Biochemist: The target is dihydrofolate reductase from Spirurina: MTRTLHMNLIVAVDGCGGIGRNGGMPWFLPAEMARFAKLTTLTMDSGKKNAVIMGRKVWESIPPKFRPLKNRFNVVLSRKIKEESNENVVVARSFESAISLLQDMENIETIWNIGGREVYELGLNSPFLHQMYITRVEGDFLADVFFPEVDYGRFIKSTESEEMHEEKGIKYRYEIYTVKIDKVA

The starting design is an 89-residue minibinder: SPFYDVYNKRLKEKGWDIRLVAVVLVENMDEFGKKMAKFLKRRLGINKTKDEAIEFISSPDFDKLADKHPTEMTRFLQYYLEGEDTDNQ

Backbone model:
């Protein structure tokens, strides 16, 4: 009856924890974005797809020609945007109703929370949270929007993504954090 | 970089997220490569097939060319991202 539905967060932060400055961070890192596209699209079951959950501002920051993000079911959290629902996108009025809808969709394998700040915060407080995929970009890019504070004691950090990458003169590394499993008893 | 300065300014004016634009480009590379090949030939006199244009976009020489023609390259990217559907005559 109840299947396990996991939600992962995926984010790039600068050295100060910044995630945005007026519609995005001022860097262009194609390999980092290719990883984002791969992670959010990849499923273990070829008959399934992942969902991406995002806030209104993130949705509106995608060029209109390329909405919704292809090969993923798009969930937009907004109380303002006109209702829309088709095989590729839905507007949900709350985080809870979005999760409930996705639970009823057996073809959804994993939920990827792609932000922004409010949607990340909702995800961090969700019992469905499984992993955080964090790209640490070196430097201060003068962000005015920041990733929420995280109690890292809740997580085990993976040791697998420790290689330093460099693109366009910008250094970054990938980190993966997994929510600690509470033992029964 | 003259190209990335103009590019970033333009995305800010549109309210677009630079990271999501990059995702869009990566995910639509075949179509983007076709448009890039046409742009290179028409505007710069550079002949590349679609596959050569895709390889070029990934090469170090792309940044050098874009920095030589920052306004034209940014305008091409804007038109591509808005599409011919947004540029209707």

Where do they meet?

Structural biologist: The binder's second helix lies across a largely hydrophobic target surface, including F28, M33, F36, I62, P63 and F66, with the basic K70, R72 and K168 nearby. All structures and binding effects here are computed estimates, unconfirmed by experiment. Each variant is built on and compared with the reference, the best design so far.

Biochemist: Binder V24 touches target F66, V26 touches A34, and E27 forms a salt bridge with R72. Are V24->W, V26->W and E27->S expected to enhance or reduce affinity?

Structural biologist: They are expected to reduce it greatly, and no reliable pose emerges. Two bulky rings may crowd the interface, while serine gives up the charge pairing.

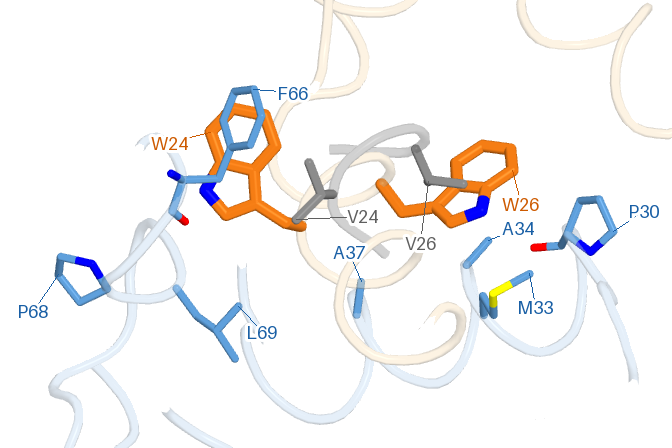
V26->W and V24->W near target M33, A34 and F66, with old side chains gray, new ones orange and target residues blue. Dashes in these pictures mark polar contacts in a single prediction; some don't hold up in repeat predictions, and the text doesn't count them.

Biochemist: Binder A22 rests against target F28 and M33, and D63 pairs with target K168. What do A22->E and D63->E do to affinity?

Structural biologist: They sharply reduce predicted affinity, leaving the binder's placement uncertain. Burying a carboxylate among hydrophobic residues is a plausible cause, though the longer acid at 63 could contribute.

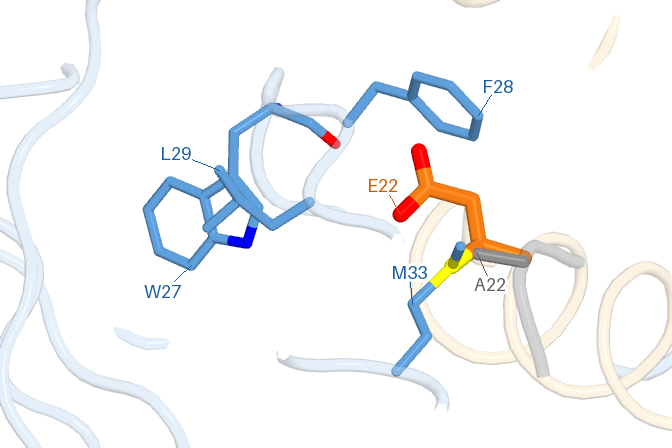
A22->E beside target W27, F28 and M33.

Biochemist: Binder K12 touches target N22, W16 lies against S61, P63 and P64, and V24 meets F66. Are K12->S, W16->S and V24->T bad news for binding?

Structural biologist: Yes, predicted binding suffers badly, with no dependable pose. Serine probably cannot replace the broad ring that the binder's loop lays against the target prolines, although all three replacements remove nonpolar surface.

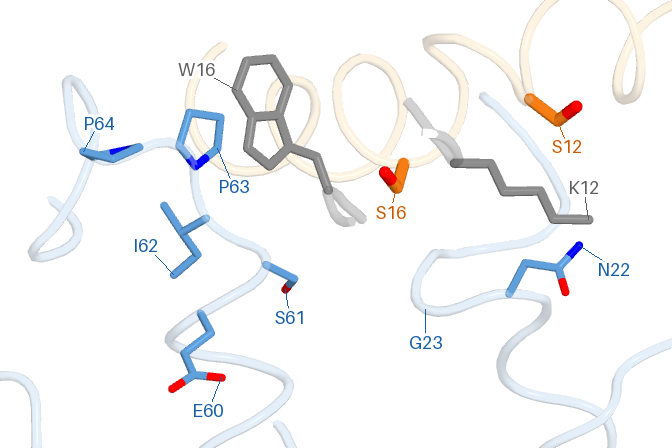
W16->S and K12->S near target N22, S61, P63 and P64.

Biochemist: Binder R19 grazes target A12, W27 and M33, V23 touches M33 and F36, and N28 meets F66 and hydrogen-bonds to K70. True or false: the R19->K, V23->A, N28->D variant and the reference bind about equally?

Structural biologist: True, as modelled, so the reference stays. Binder K19 contacts target M25 and W27 and hydrogen-bonds to the backbone of target I19. Binder A23 keeps both neighbours, while D28 loses the hydrogen bond. Gains and losses may cancel.

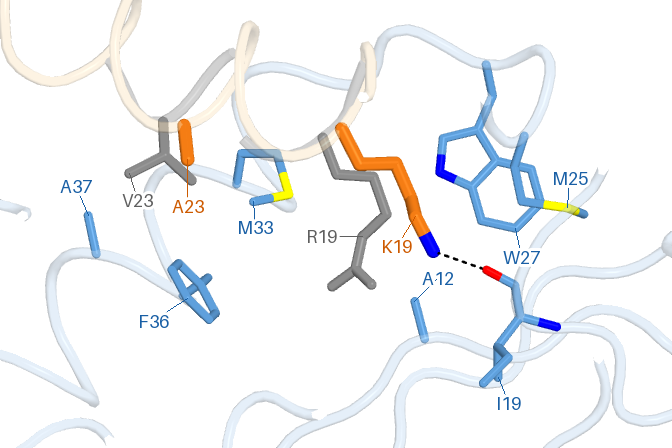
R19->K and V23->A among target I19, M25, W27, M33 and F36.

Biochemist: Binder R19 has only those glancing contacts, and Q78 and Q89 have no steady ones. Do R19->Y, Q78->M and Q89->L make a better or a worse binder?

Structural biologist: A far better one, by prediction, and it becomes the reference. Binder Y19 fits against target A12, E32, M33 and F36 and hydrogen-bonds to E32. Binder F3 and Y7 also gain target W27, and binder D17 gains R21. Since M78 and L89 make no steady contact, tyrosine is the likeliest contributor, though it is not isolated. Its ring suits a nonpolar pocket, and its hydroxyl suits the acid there.

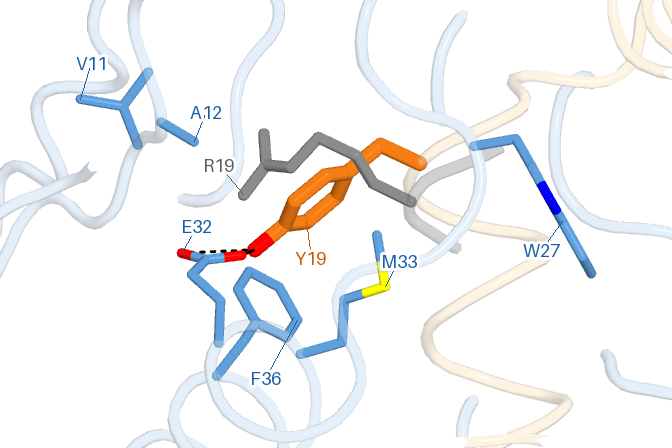
R19->Y among target A12, E32, M33 and F36.

Biochemist: Binder D17 touches target R21 and shares a backbone hydrogen bond with S61, while binder I18 touches W27. Are D17->E and I18->Y likely to reinforce the interaction?

Structural biologist: No, they are predicted to undermine it severely. There is no trustworthy pose to explain why, but the entrance to helix 2 may lack room for these larger side chains.

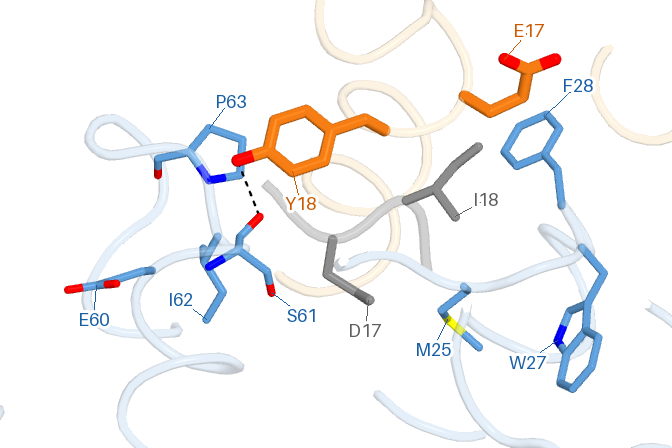
I18->Y and D17->E near target M25, W27 and S61.

Biochemist: Binder G15, in a loop, skims target R21, E60 and S61, and Y19 occupies the pocket by target E32. Should G15->Y and Y19->L enhance or reduce affinity?

Structural biologist: A large reduction is expected, with no convincing pose. Leucine cannot hydrogen-bond to E32, and replacing glycine may also strain the loop.

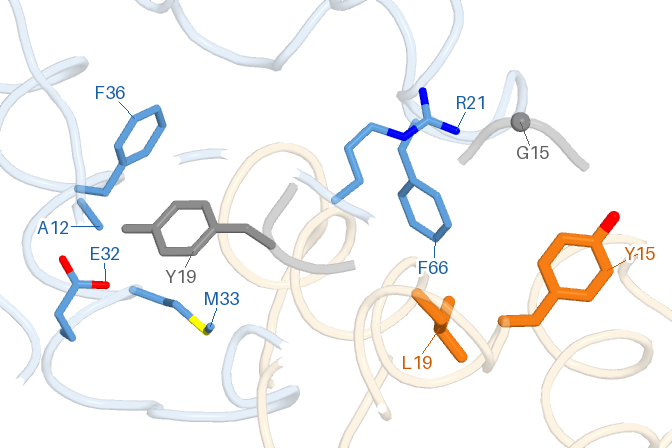
Y19->L and G15->Y, laid onto the earlier design's pose, near target R21, E32, M33 and F36.

Biochemist: Binder D17 meets target R21 and S61, while L81, in helix 5, brushes P63, K65 and F66. What do D17->K and L81->V do to affinity?

Structural biologist: Computed affinity falls steeply, and the binder sits differently. Its K17 has no steady contact, while V81 touches target F66. A positive charge near target R21 may disfavor the earlier arrangement.

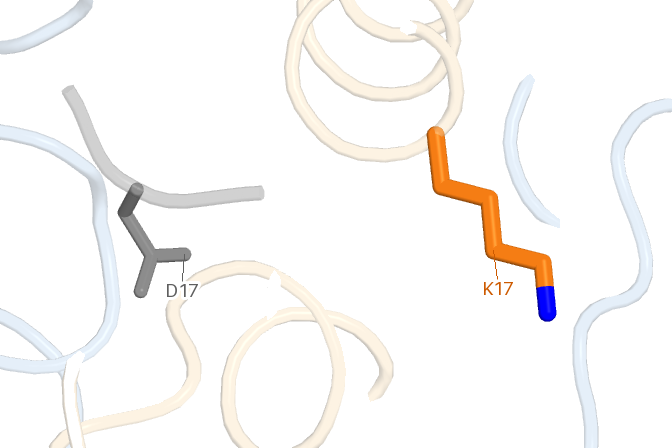
D17->K, with the old binder laid onto the new pose and no target residue close enough to draw.

Biochemist: Binder L20 touches target I62, and binder F62, in helix 4, touches target W27. Do L20->I and F62->D spell trouble?

Structural biologist: Yes, modelled binding suffers greatly. The pose shifts: binder I20 meets target M33, D62 has no stable partner, and F3 and Y7 lose target W27. Trading an aromatic ring for a charge may loosen that cluster, and isoleucine's branching may fit the helix less well.

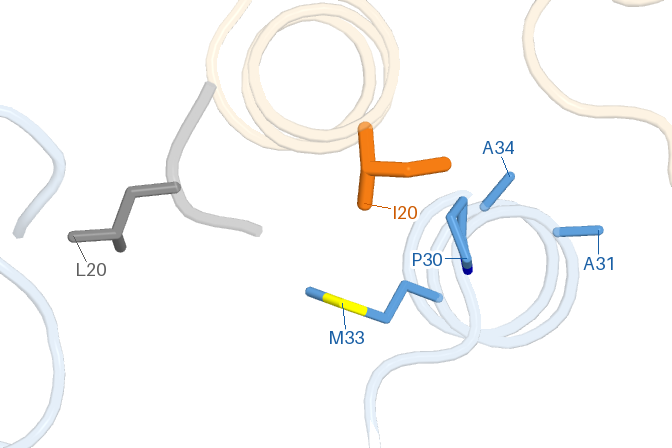
L20->I near target P30, M33 and A34, with the old binder laid onto the new pose.

Biochemist: Binder D17 bonds to the backbone of target S61, while E27 and D63 pair with target R72 and K168. True or false: D17->P, E27->D and D63->E leave binding about equal?

Structural biologist: False; predicted binding is far worse, and the pose is unresolved. Proline restricts the backbone and removes its amide hydrogen, while changing the acids' lengths may misalign both salt bridges.

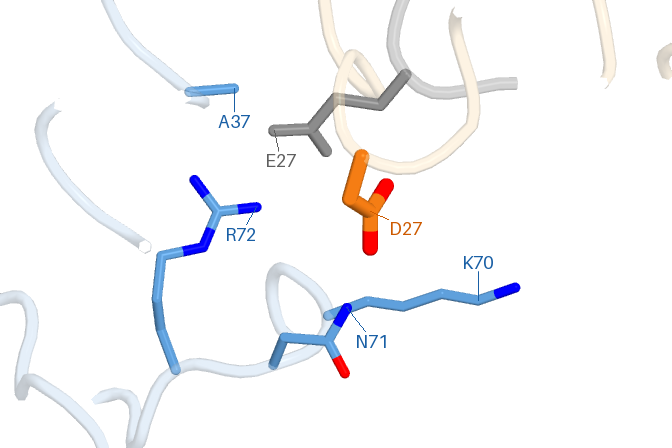
E27->D near target A37, K70 and R72.

Biochemist: Binder Y4 and F62 both touch target W27, and K12 touches target N22. Is the binder better or worse with Y4->L, K12->M and F62->Y?

Structural biologist: Neither; it is predicted to stay comparable, and the reference is kept. Binder M12 retains target N22, while L4 and Y62 only skim target P26 and K168, respectively. Those two aromatic contacts with W27 therefore seem dispensable here.

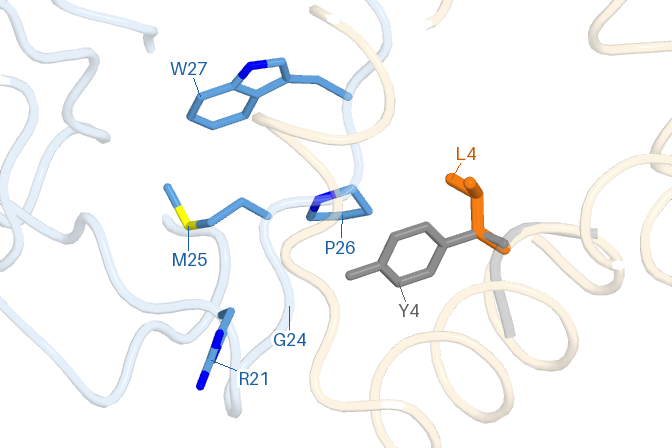
Y4->L near target M25, P26 and W27.

Biochemist: With binder K12 against target N22 and L81 just reaching P63, K65 and F66, would K12->I and L81->F reinforce the interaction?

Structural biologist: No, they are expected to weaken it. Binder I12 keeps N22, and F81 settles against target P63 and F66, but binder F3 and Y7 lose W27 and D17 loses R21. Closer packing on one side may cost contacts on the other.

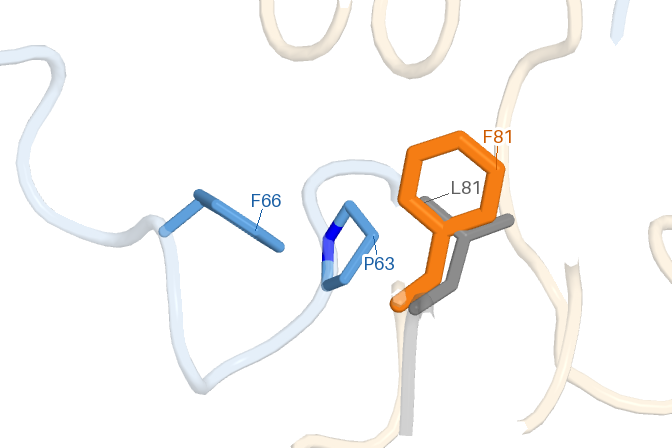
L81->F beside target P63 and F66.

Biochemist: Binder V24 touches target F66, L81 lightly meets the same patch, and D63 pairs with target K168. Are V24->A, D63->K and L81->A expected to be enhancing or reducing?

Structural biologist: They are expected to be strongly reducing. Binder A24 keeps F66 and A81 touches target P63, but the salt bridge at 63 disappears, and a new one between binder E31 and target K65 apparently cannot compensate. Repulsion from K168 and thinner hydrophobic packing could both matter.

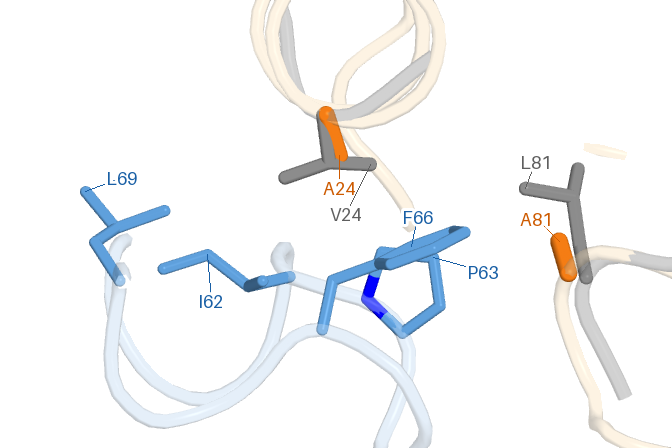
L81->A and V24->A near target I62, P63 and F66.

Biochemist: Binder I18 touches target W27, and A22 touches F28 and M33. What do I18->P and A22->G do to affinity?

Structural biologist: They raise predicted affinity, and this variant becomes the reference. Binder P18 lies against target R21 and M25, G22 scarcely reaches F28 and M33, and D17 loses R21. Proline often suits the start of a helix, and glycine may ease a tight fit, but their effects are not separated.

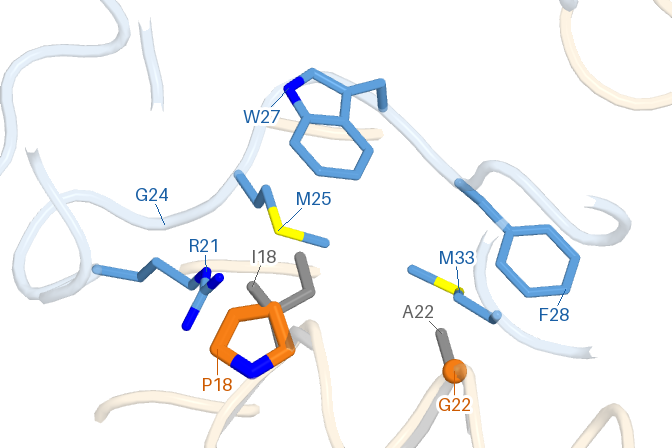
I18->P and A22->G near target R21, M25, F28 and M33.

Biochemist: Binder D17 holds its backbone bond to target S61, and G22 skims F28 and M33. Are D17->M and G22->L bad news for binding?

Structural biologist: Yes, computed binding suffers heavily. Binder M17 keeps the bond and L22 contacts target F28, L29, P30 and M33, yet binder Y19 loses A12 and Y4 loses P26 and W27. Leucine may act as a wedge, adding local contacts while displacing others.

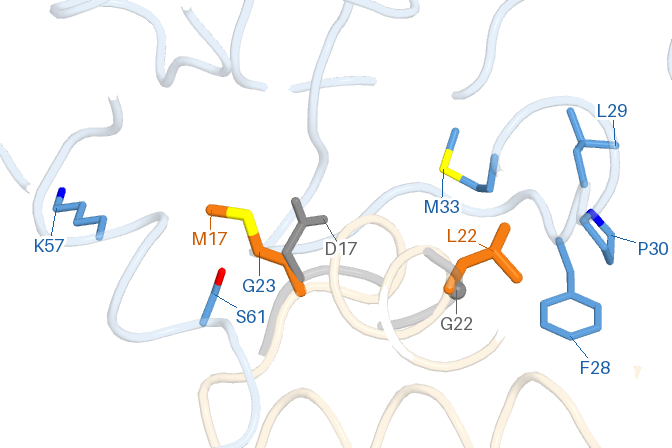
G22->L and D17->M near target F28, P30, M33 and S61.

Biochemist: Which design is best overall?

Structural biologist: The one carrying I18->P, R19->Y, A22->G, Q78->M and Q89->L, predicted to bind far better than the start: SPFYDVYNKRLKEKGWDPYLVGVVLVENMDEFGKKMAKFLKRRLGINKTKDEAIEFISSPDFDKLADKHPTEMTRFLMYYLEGEDTDNL

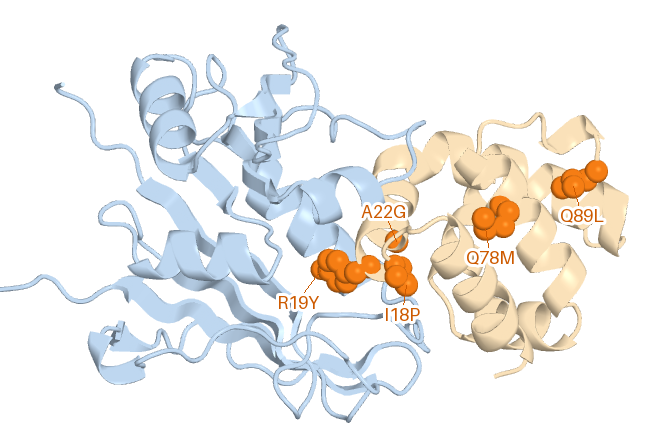
The whole final complex, with the target pale blue, the binder pale orange and side chains that differ from the start as orange spheres.

Biochemist: What does this target want from a binder?

Structural biologist: Replacements come in groups, so each preference is an inference. The predictions favor a closely seated helix 2, with proline at binder position 18, a tiny residue at 22, and tyrosine at 19 reaching target E32 through a hydrophobic pocket. Binder W16, L20 and V24 supply nonpolar surface for the target's stretch from I62 to F66. At the edges, the predictions favor keeping binder D17, along with E27 and D63 opposite target R72 and K168.

Binder positions 4, 12 and 23 appear more tolerant. The predictions disfavor bulk or charge at 22, paired tryptophans at 24 and 26, reversed charges at 17 or 63, and larger side chains that gain contacts locally at the expense of the rest of the interface.